Scientist: The target is an ACT domain-containing protein from Mucilaginibacter, and the binder is a 65-residue minibinder.
Target sequence: MEYVLKKMMWENNNELFIMKKSYVLTIKSEDRPGLLHLITGIIERRLLKIKSLSLAPTDVSFITLISIELNATEKEITLLALKLENLIEVLQVEVKLYDQALCLRATYFKLDKALLDKAQFSVLNKYGAVIVNWSSESFLAAKYGSDASILNLYNELDGPHLLGFIQTGLITDTDLIGEEESSVISRLAA
Starting binder: MTVYELILTSEDGDVLHFVLTADDLLDLPDASPEAIVQLAEGRPVRGVDEDGKRYVAQATKRRVN

Computed backbone of the complex, before any changes:
Amino acid sequence: MEYVLKKMMWENNNELFIMKKSYVLTIKSEDRPGLLHLITGIIERRLLKIKSLSLAPTDVSFITLISIELNATEKEITLLALKLENLIEVLQVEVKLYDQALCLRATYFKLDKALLDKAQFSVLNKYGAVIVNWSSESFLAAKYGSDASILNLYNELDGPHLLGFIQTGLITDTDLIGEEESSVISRLAA
Amino acid sequence: MTVYELILTSEDGDVLHFVLTADDLLDLPDASPEAIVQLAEGRPVRGVDEDGKRYVAQATKRRVN
């Protein structure tokens, strides 16, 4: 640390946002054993509750993407992101407000065949849900969409025919814009 | 790897340049957590050196490689 920085007295500022908000934390990292345990440990030591988590490979070999939904203050999420950026395996960290991100989930609705009528099948079509499996007494309908869309379908299906509901963590429109710059100049020169 | 390019501009117009890791920013001496967060977010933060000279600091997050 440079001498000037070691002796600098920084002005205190208490105008940070103190209200908790919903954030999506996106982590681009090398795919290494133990990384998820390390990341979740850091989050839990800061007394933050993970609302949802998705880990999946990317189209680049040995690179994984982790999306974590958290309620936190601006201070909490920013300090967490700084801590994660220090991890040698972590290449980039992105923080987005949930309300400013395009978040999608997959869900399964398990439905009782005996209690359904044609109107309830029309509701599935209205929300773009598709039947993906049948058993002797039930079937599964798959829905992919926003939380608002999923909630609306749930509320229309809620009743004695709804036997089960599960959902995944989320994916989001990440702004981890890659190494590629705008190539307007290189396209014109070609 | 992510770094923070920290630029301090003094009241006299002097400009100081530093390249900090996230760990360096977290360990910034005599900085409150609030100051660290504001720097990490790209907001200007005021500082005073040991001689009483005033600076405005601002950090830009950059990707190296």
């Amino acid at each position: 640390m440079e001498y000037v920085l070691k002796k600098m007295m920084w002005e205190n500022n208490n105008e940070l946002f103190i209200m908790k908000k919903s954030y999506v934390l996106t982590i681009k990292s090398e795919d290494r054993p133990g990384l998820l345990h390390l990341i979740t440990g850091i989050i839990e030591r800061r007394l933050l509750k993970i609302k949802s988590l998705s880990l999946a490979p990317t189209d680049v070999s040995f690179i994984t993407l982790i999306s974590i939904e958290l309620n936190a203050t601006e201070k909490e999420i920013t300090l967490l992101a700084l801590k994660l950026e220090n991890l040698i395996e972590v290449l980039q960290v992105e923080v987005k407000l949930y309300d400013q991100a395009l978040c999608l989930r997959a869900t399964y609705f398990k439905l009782d065949k005996a209690l359904l009528d044609k109107a309830q099948f029309s509701v599935l079509n209205k929300y773009g849900a598709v039947i993906v499996n049948w058993s002797s007494e039930s079937f599964l309908a798959a829905k992919y969409g926003s939380d608002a869309s999923i909630l609306n379908l749930y509320n229309e299906l809620d009743g004695p025919h709804l036997l089960g509901f599960i959902q995944t963590g989320l994916i989001t429109d990440t702004d981890l814009i890659g190494e590629e710059e705008s190539s307007v100049i290189s396209r014109l020169a070609a | 790897m992510t770094v923070y390019e920290l630029i301090l501009t003094s009241e006299d117009g002097d400009v100081l340049h530093f390249v900090l890791t996230a760990d360096d920013l977290l360990d910034l001496p005599d900085a409150s957590p609030e100051a660290i967060v504001q720097l990490a977010e790209g907001r200007p933060v005021r500082g005073v050196d040991e001689d009483g000279k005033r600076y405005v600091a601002q950090a830009t997050k950059r990707r190296v490689n």
Nothing here has been tested at the bench: the structures and every effect on binding are a model's predictions. The first mutant carries D30E, in a binder loop. How does it do?

Colleague: Binding is predicted to be about unchanged, so the parent stays as it is. The model settles on no reliable placement for either version, so there are no contacts to compare. The edit itself is mild, since both side chains are acidic and glutamate is only slightly longer.

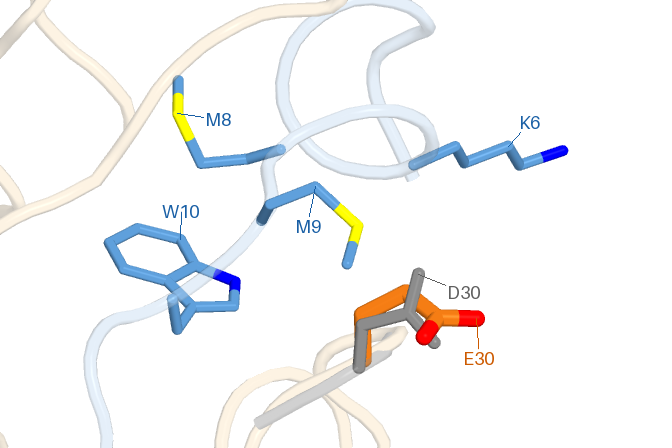
D30E in close-up, with the old side chain gray, the new one orange and target residues K6, M8, M9 and W10 blue. Dashes in these pictures mark polar contacts in a single prediction; the text goes by what most predictions agree on, which may be fewer bonds.

Scientist: What about V48T, in the binder's third strand?

Colleague: This edit is predicted to strengthen binding, and T48 is carried forward. The parent had no dependable pose. In the mutant, residue 48 pairs backbone to backbone with the target's M9, strand fashion. That bond doesn't involve the side chain, so the contacts don't say why threonine does better than valine.

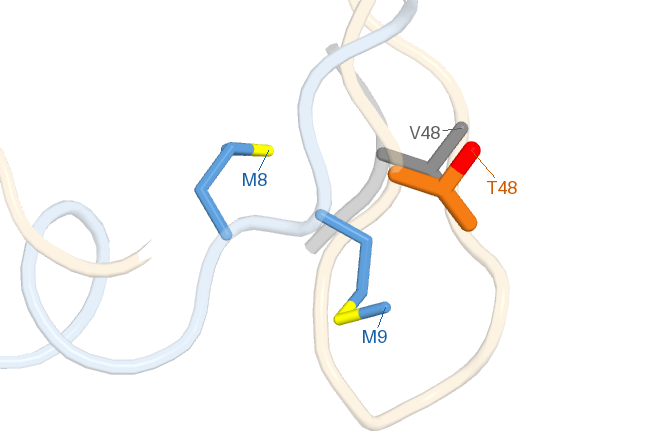
V48T in close-up, beside target residues M8 and M9.

Scientist: Next is M1G, at the binder's first residue, in a loop.

Colleague: It is predicted to weaken binding by a wide margin, so M1 stays. M1 has no lasting contact with the target in the parent, yet with G1 the model loses its confident placement altogether. The contacts don't explain so large an effect.

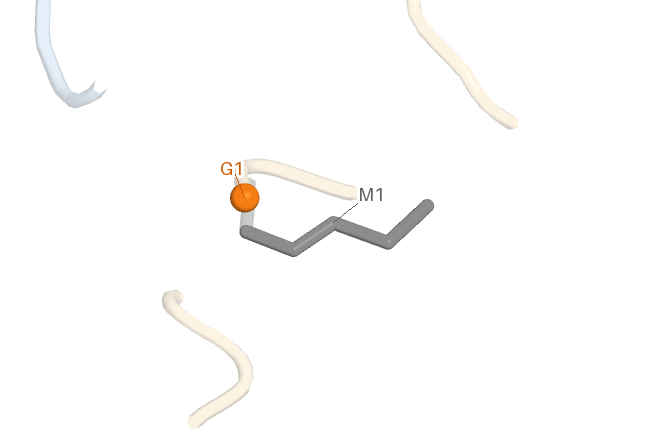
M1G in close-up, with no target residue close enough to be drawn.

Scientist: The next mutant has two edits: A22S in the first helix and P33D in the second.

Colleague: Together they are predicted to strengthen binding, and both join the parent. A22 rests against the target's L82; S22 keeps that contact and adds an H-bond to E85. P33 lies against K75, while D33 forms a salt bridge with K75 and also reaches L79. A backbone H-bond from the binder's D23 to N86 disappears. An acid facing a lysine is a likely help, but the two edits were never separated, so neither can claim the gain.

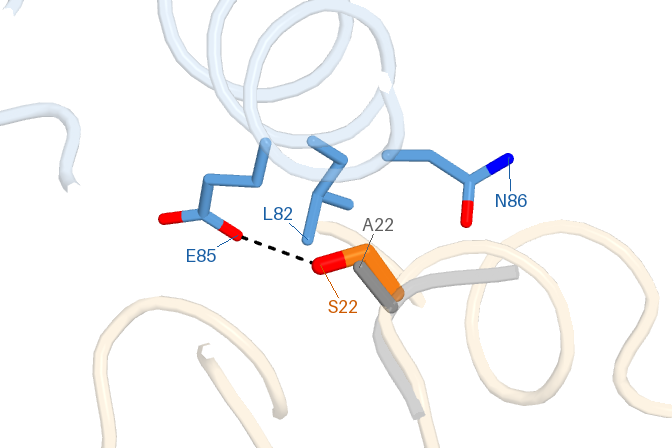
A22S in close-up, with target residues L82, E85 and N86.

Scientist: Then Y4R, in the first strand.

Colleague: Binding is predicted to get stronger again, and R4 is kept. Y4 packs against L82 and H-bonds to E85. R4 gives up the L82 contact for a salt bridge with E85. The likely reason is charge: arginine is positive and E85 is negative, and this edit was made alone.

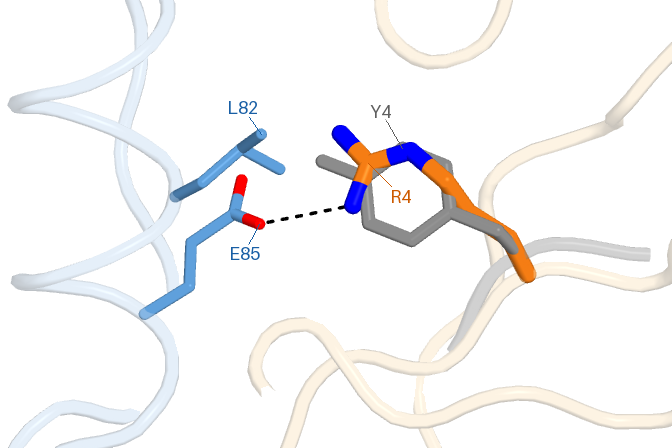
Y4R in close-up, with target residues L82 and E85.

Scientist: How does a triple mutant fare, with R4Y, E34D in the second helix and G47P in the third strand?

Colleague: It is predicted to weaken binding severely, and none of the three is kept. In the parent, R4 pairs with E85, E34 makes a salt bridge with K75 and lies along L16, and G47 lightly grazes M8, M9 and W10. The mutant has no trustworthy pose. R4Y only reverses the previous edit, so E34D or G47P may well add to the damage. Proline, which has no backbone N-H to offer, is a risky guest in a strand.

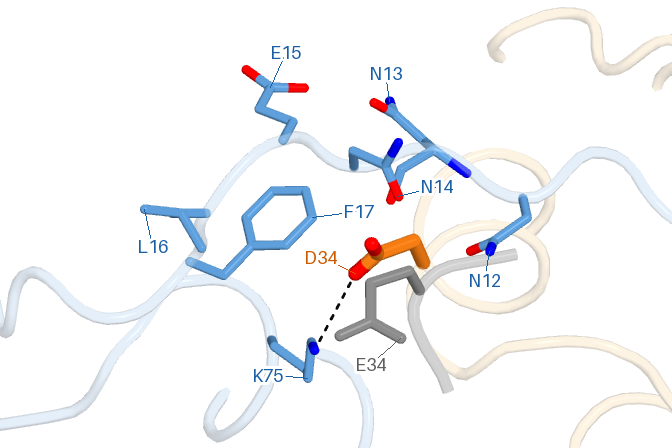
E34D in close-up, with K75, L16 and N13 among the target residues drawn.

Scientist: M1G comes up again, now in the current parent.

Colleague: It is predicted to weaken binding here too, though less drastically than before, and M1 stays. M1 makes only slight contact with L91. G1 sits lightly near E85, V90 and L91, and the binder's E34 gains a contact with N13. Nothing in those contacts accounts for the loss.

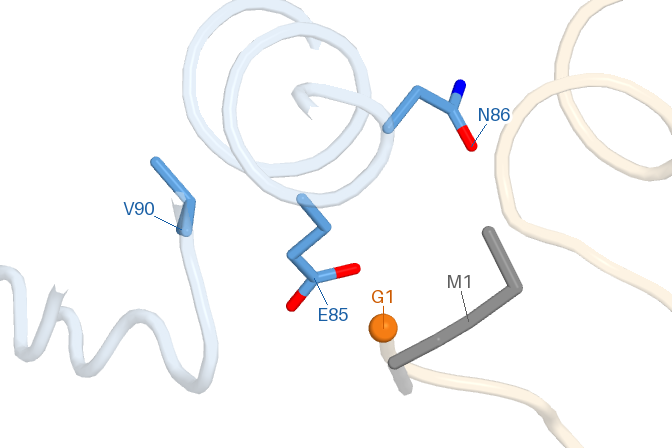
M1G in the newer parent, with target residues E85, N86 and V90.

Scientist: Another triple: E34P and E41D in the second helix, with D49I in the third strand.

Colleague: Binding is predicted to be far weaker, so all three are dropped. The parent's E34 holds K75 and packs on L16. E41 H-bonds to T78 and touches E74, despite the like charges, and D49 lies against M8. The mutant gives no reliable pose. Proline tends to disrupt helices and can't form E34's salt bridge, which makes E34P a suspect, but the edits weren't tested apart.

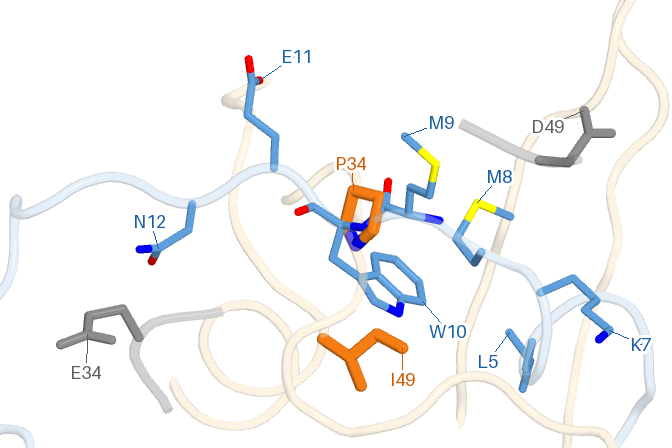
E34P and D49I laid onto the parent's pose, with M8, W10 and N12 among the target residues drawn.

Scientist: What happens with L25V, in the first helix, plus L28V, in the loop after it?

Colleague: That pair is predicted to weaken binding greatly, and both leucines stay. L25 packs on L82, while L28 sits against M1 and W10. With both shortened, the model no longer finds a confident pose. Valine is still greasy but smaller, so it probably fills these contacts less well. Which edit matters more is unknown.

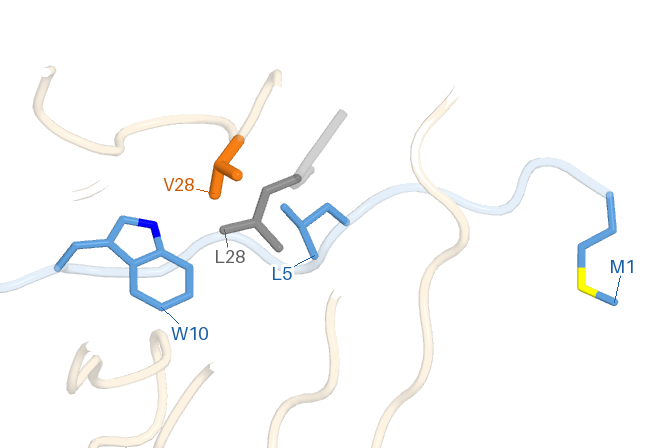
L28V in close-up, with target residues M1, L5 and W10.

Scientist: And L26I in the first helix together with A40W in the second?

Colleague: A large loss in binding is predicted, so the parent is unchanged. L26 and A40 both rest on the target's L82, and the mutant has no dependable pose. Tryptophan is far bulkier than alanine and may not fit there, though L26I could share the blame.

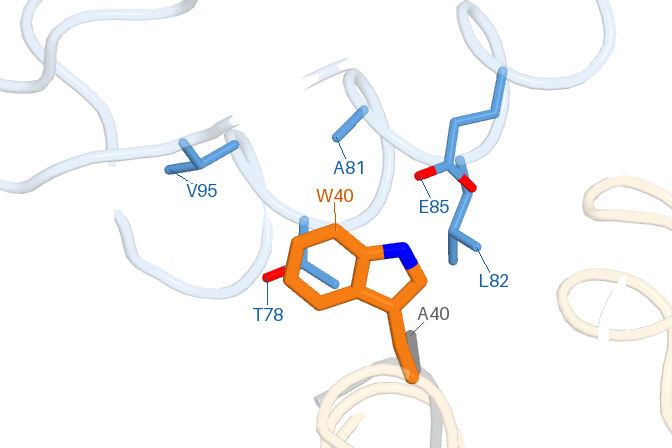
A40W in close-up, with L82, T78 and E85 among the target residues drawn.

Scientist: The same two positions, with gentler changes: L26M and A40S.

Colleague: This mutant is also predicted to bind much more weakly, and neither edit is kept. M26 and S40 both still touch L82. What goes missing is nearby: the binder's V37 leaves L16, and E41 leaves E74. Those small shifts don't readily explain so large a drop, nor do they show which edit is responsible.

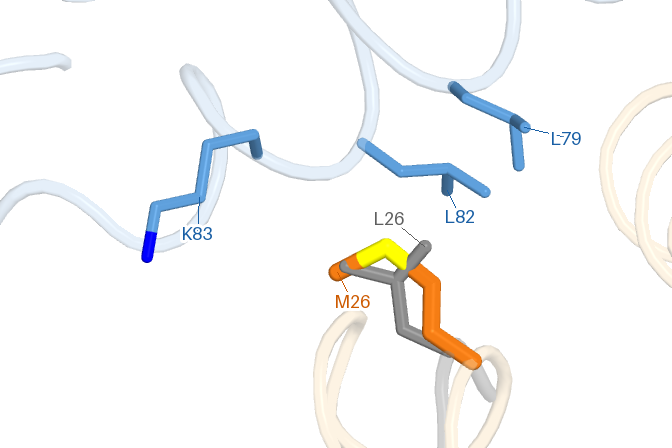
L26M in close-up, with target residues L79, L82 and K83.

Scientist: Now two aromatics: L8F in the first strand and N65W at the binder's very end.

Colleague: They are predicted to weaken binding strongly, so both are rejected. It looks surprising, because contacts are gained. L8 only brushes L5 and M8, whereas F8 packs on M8 and W10. N65 has no stable partner, whereas W65 lands on E181. In exchange, the binder's L6 loses L5, P29 loses K6 and D49 loses M8. Perhaps the bulk disturbs its surroundings, but the contacts don't settle it.

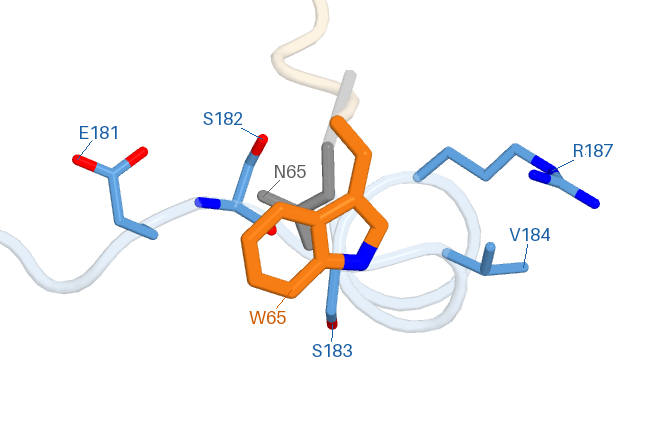
N65W in close-up, with E181, V184 and R187 among the target residues drawn.

Scientist: What does Q38N do, in the second helix?

Colleague: Predicted binding is essentially level, and the parent keeps Q38. Its H-bond to N13 gives way to faint contacts with N12, N14 and L16. Both side chains are polar amides, with asparagine the shorter, so a small effect is reasonable.

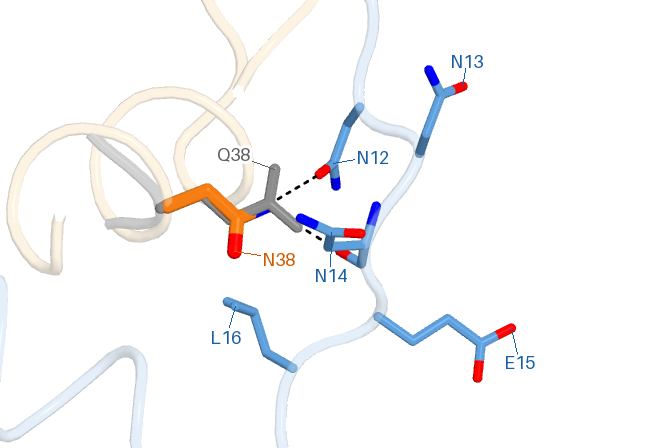
Q38N in close-up, with N12, N13 and L16 among the target residues drawn.

Scientist: And G47A, in the third strand?

Colleague: No real change in binding is predicted, so G47 stays. G47 just skims M8, M9 and W10, while A47 packs properly on W10. The binder's L8 and L39 also gain contacts, with M8 and W10, but E50 moves off Y3. Gains and losses may roughly cancel.

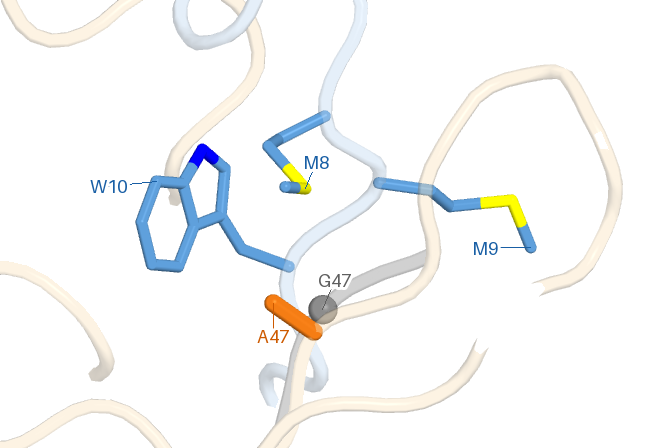
G47A in close-up, with target residues M8, M9 and W10.

Scientist: A triple next: L26F in the first helix, Q38E in the second and Y55R in the fourth strand.

Colleague: Binding is predicted to be much weaker, and all three are discarded. The parent's L26 packs on L82, Q38 H-bonds to N13 and Y55 lies on M8. None of this survives in a reliable pose. Y55R puts a charge where an aromatic ring met a greasy methionine, a plausible cost, but one that can't be told apart from the other two.

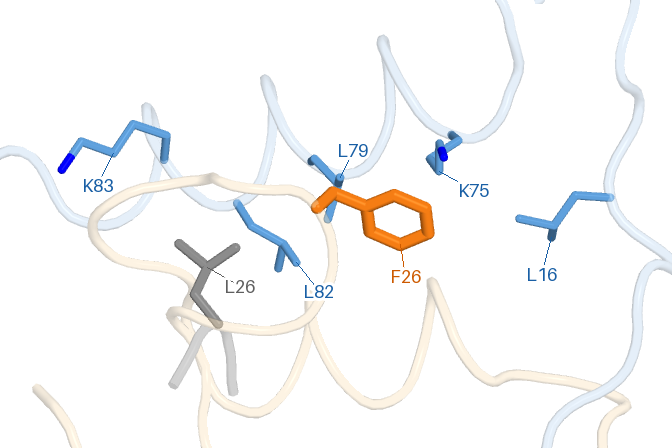
L26F laid onto the parent's pose, with L82, L79 and K75 among the target residues drawn.

Scientist: Then E41L alone, in the second helix.

Colleague: It is predicted to strengthen binding, and L41 enters the parent. E41 H-bonds to T78 but sits close to E74, acid beside acid. L41 loses that H-bond and packs on both E74 and T78. Relief from the like-charge repulsion is the probable reason.

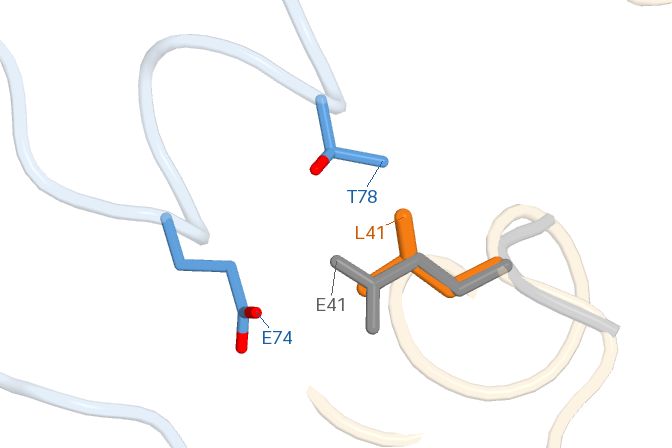
E41L in close-up, with target residues E74 and T78.

Scientist: Now D30N in the loop, along with Q38N and G47A.

Colleague: The trio is predicted to strengthen binding, and all three are carried forward. D30 barely meets K6, M8 and W10; N30 H-bonds to the backbone of K6 and M8 and rests on M9. Q38, which packs on L16 in this parent, becomes N38, with H-bonds to N12 and to the backbone of N14. A47 again packs on W10. The binder's L6 and S32 each lose a contact. Q38N and G47A were each neutral alone in an earlier parent, so D30N may matter most, or the three may work together.

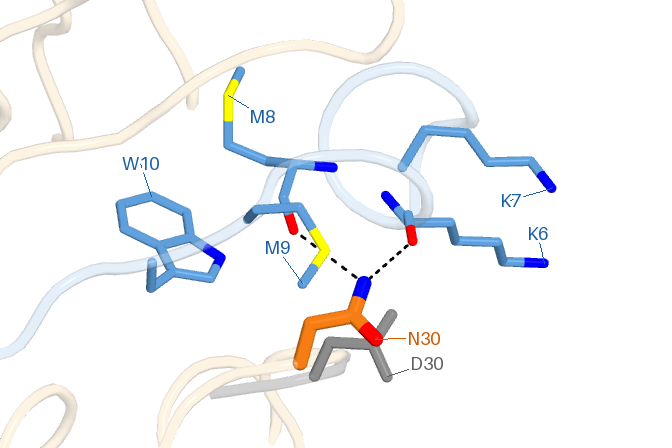
D30N in close-up, with K6, M8 and M9 among the target residues drawn.

Scientist: And A31D, in the same loop, with L41I in the second helix?

Colleague: That mutant is predicted to weaken binding, so A31 and L41 remain. A31 packs on W10, but D31 finds no steady partner. I41 keeps T78 and loses E74. Nearby, N30 loses its H-bonds to K6 and M8, and P29 its backbone H-bond to W10. An acid is a poor match for the tryptophan's ring, which may count against A31D, but L41I wasn't tested alone.

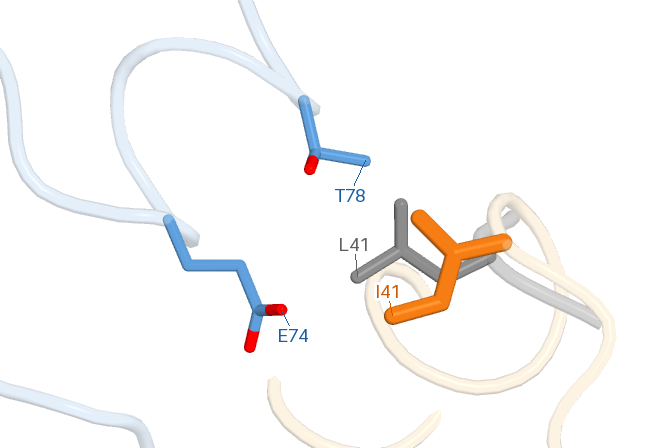
L41I in close-up, with target residues E74 and T78.

Scientist: So which design comes out best overall?

Colleague: The mutant that added D30N, Q38N and G47A. It also carries Y4R, A22S, P33D, E41L and V48T, and it is predicted to bind far more strongly than the start, with a confident pose.
Best design: MTVRELILTSEDGDVLHFVLTSDDLLDLPNASDEAIVNLALGRPVRATDEDGKRYVAQATKRRVN

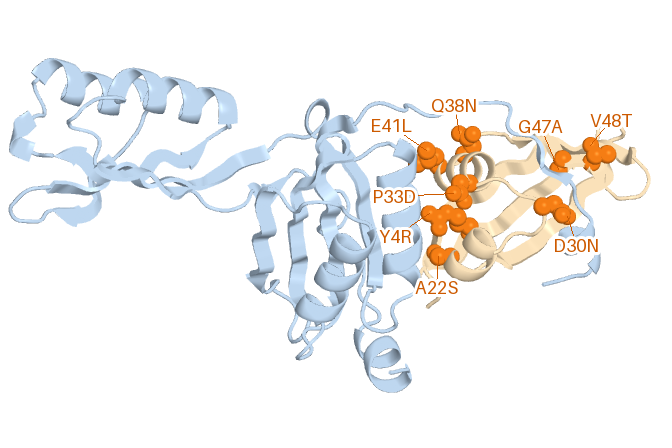
The whole final complex, with the target pale blue, the binder pale orange and the side chains that differ from the start as orange spheres.

Scientist: What does this target want from a binder, then?

Colleague: The predictions favor matching charge along the target's helices. Position 4 wants a positive side chain for E85, the best-isolated lesson here. Position 41 wants a greasy leucine beside E74 and T78, not an acid. Glutamate at 34 suits K75; the mutants that replaced it all failed, though always with other edits present.

Around L82, the predictions favor leucine at 25 and 26 and a small alanine at 40. Every mutant that changed these was much worse, but none tested one alone. Near M1, M8 and W10, the same caution applies to keeping L28, A31 and Y55.

On the target's strand, threonine at 48 is favored over valine, for reasons the contacts don't show, while the backbone pairs with M9. Asparagine at 30 and 38 and alanine at 47 are favored as a set. M1 is worth keeping, since glycine lost both times, also without a clear cause.

What to avoid: acids facing E74 or E85, and, more tentatively, proline at 34 or 47 and bulk at 40. New contacts alone are no guarantee, as L8F with N65W shows.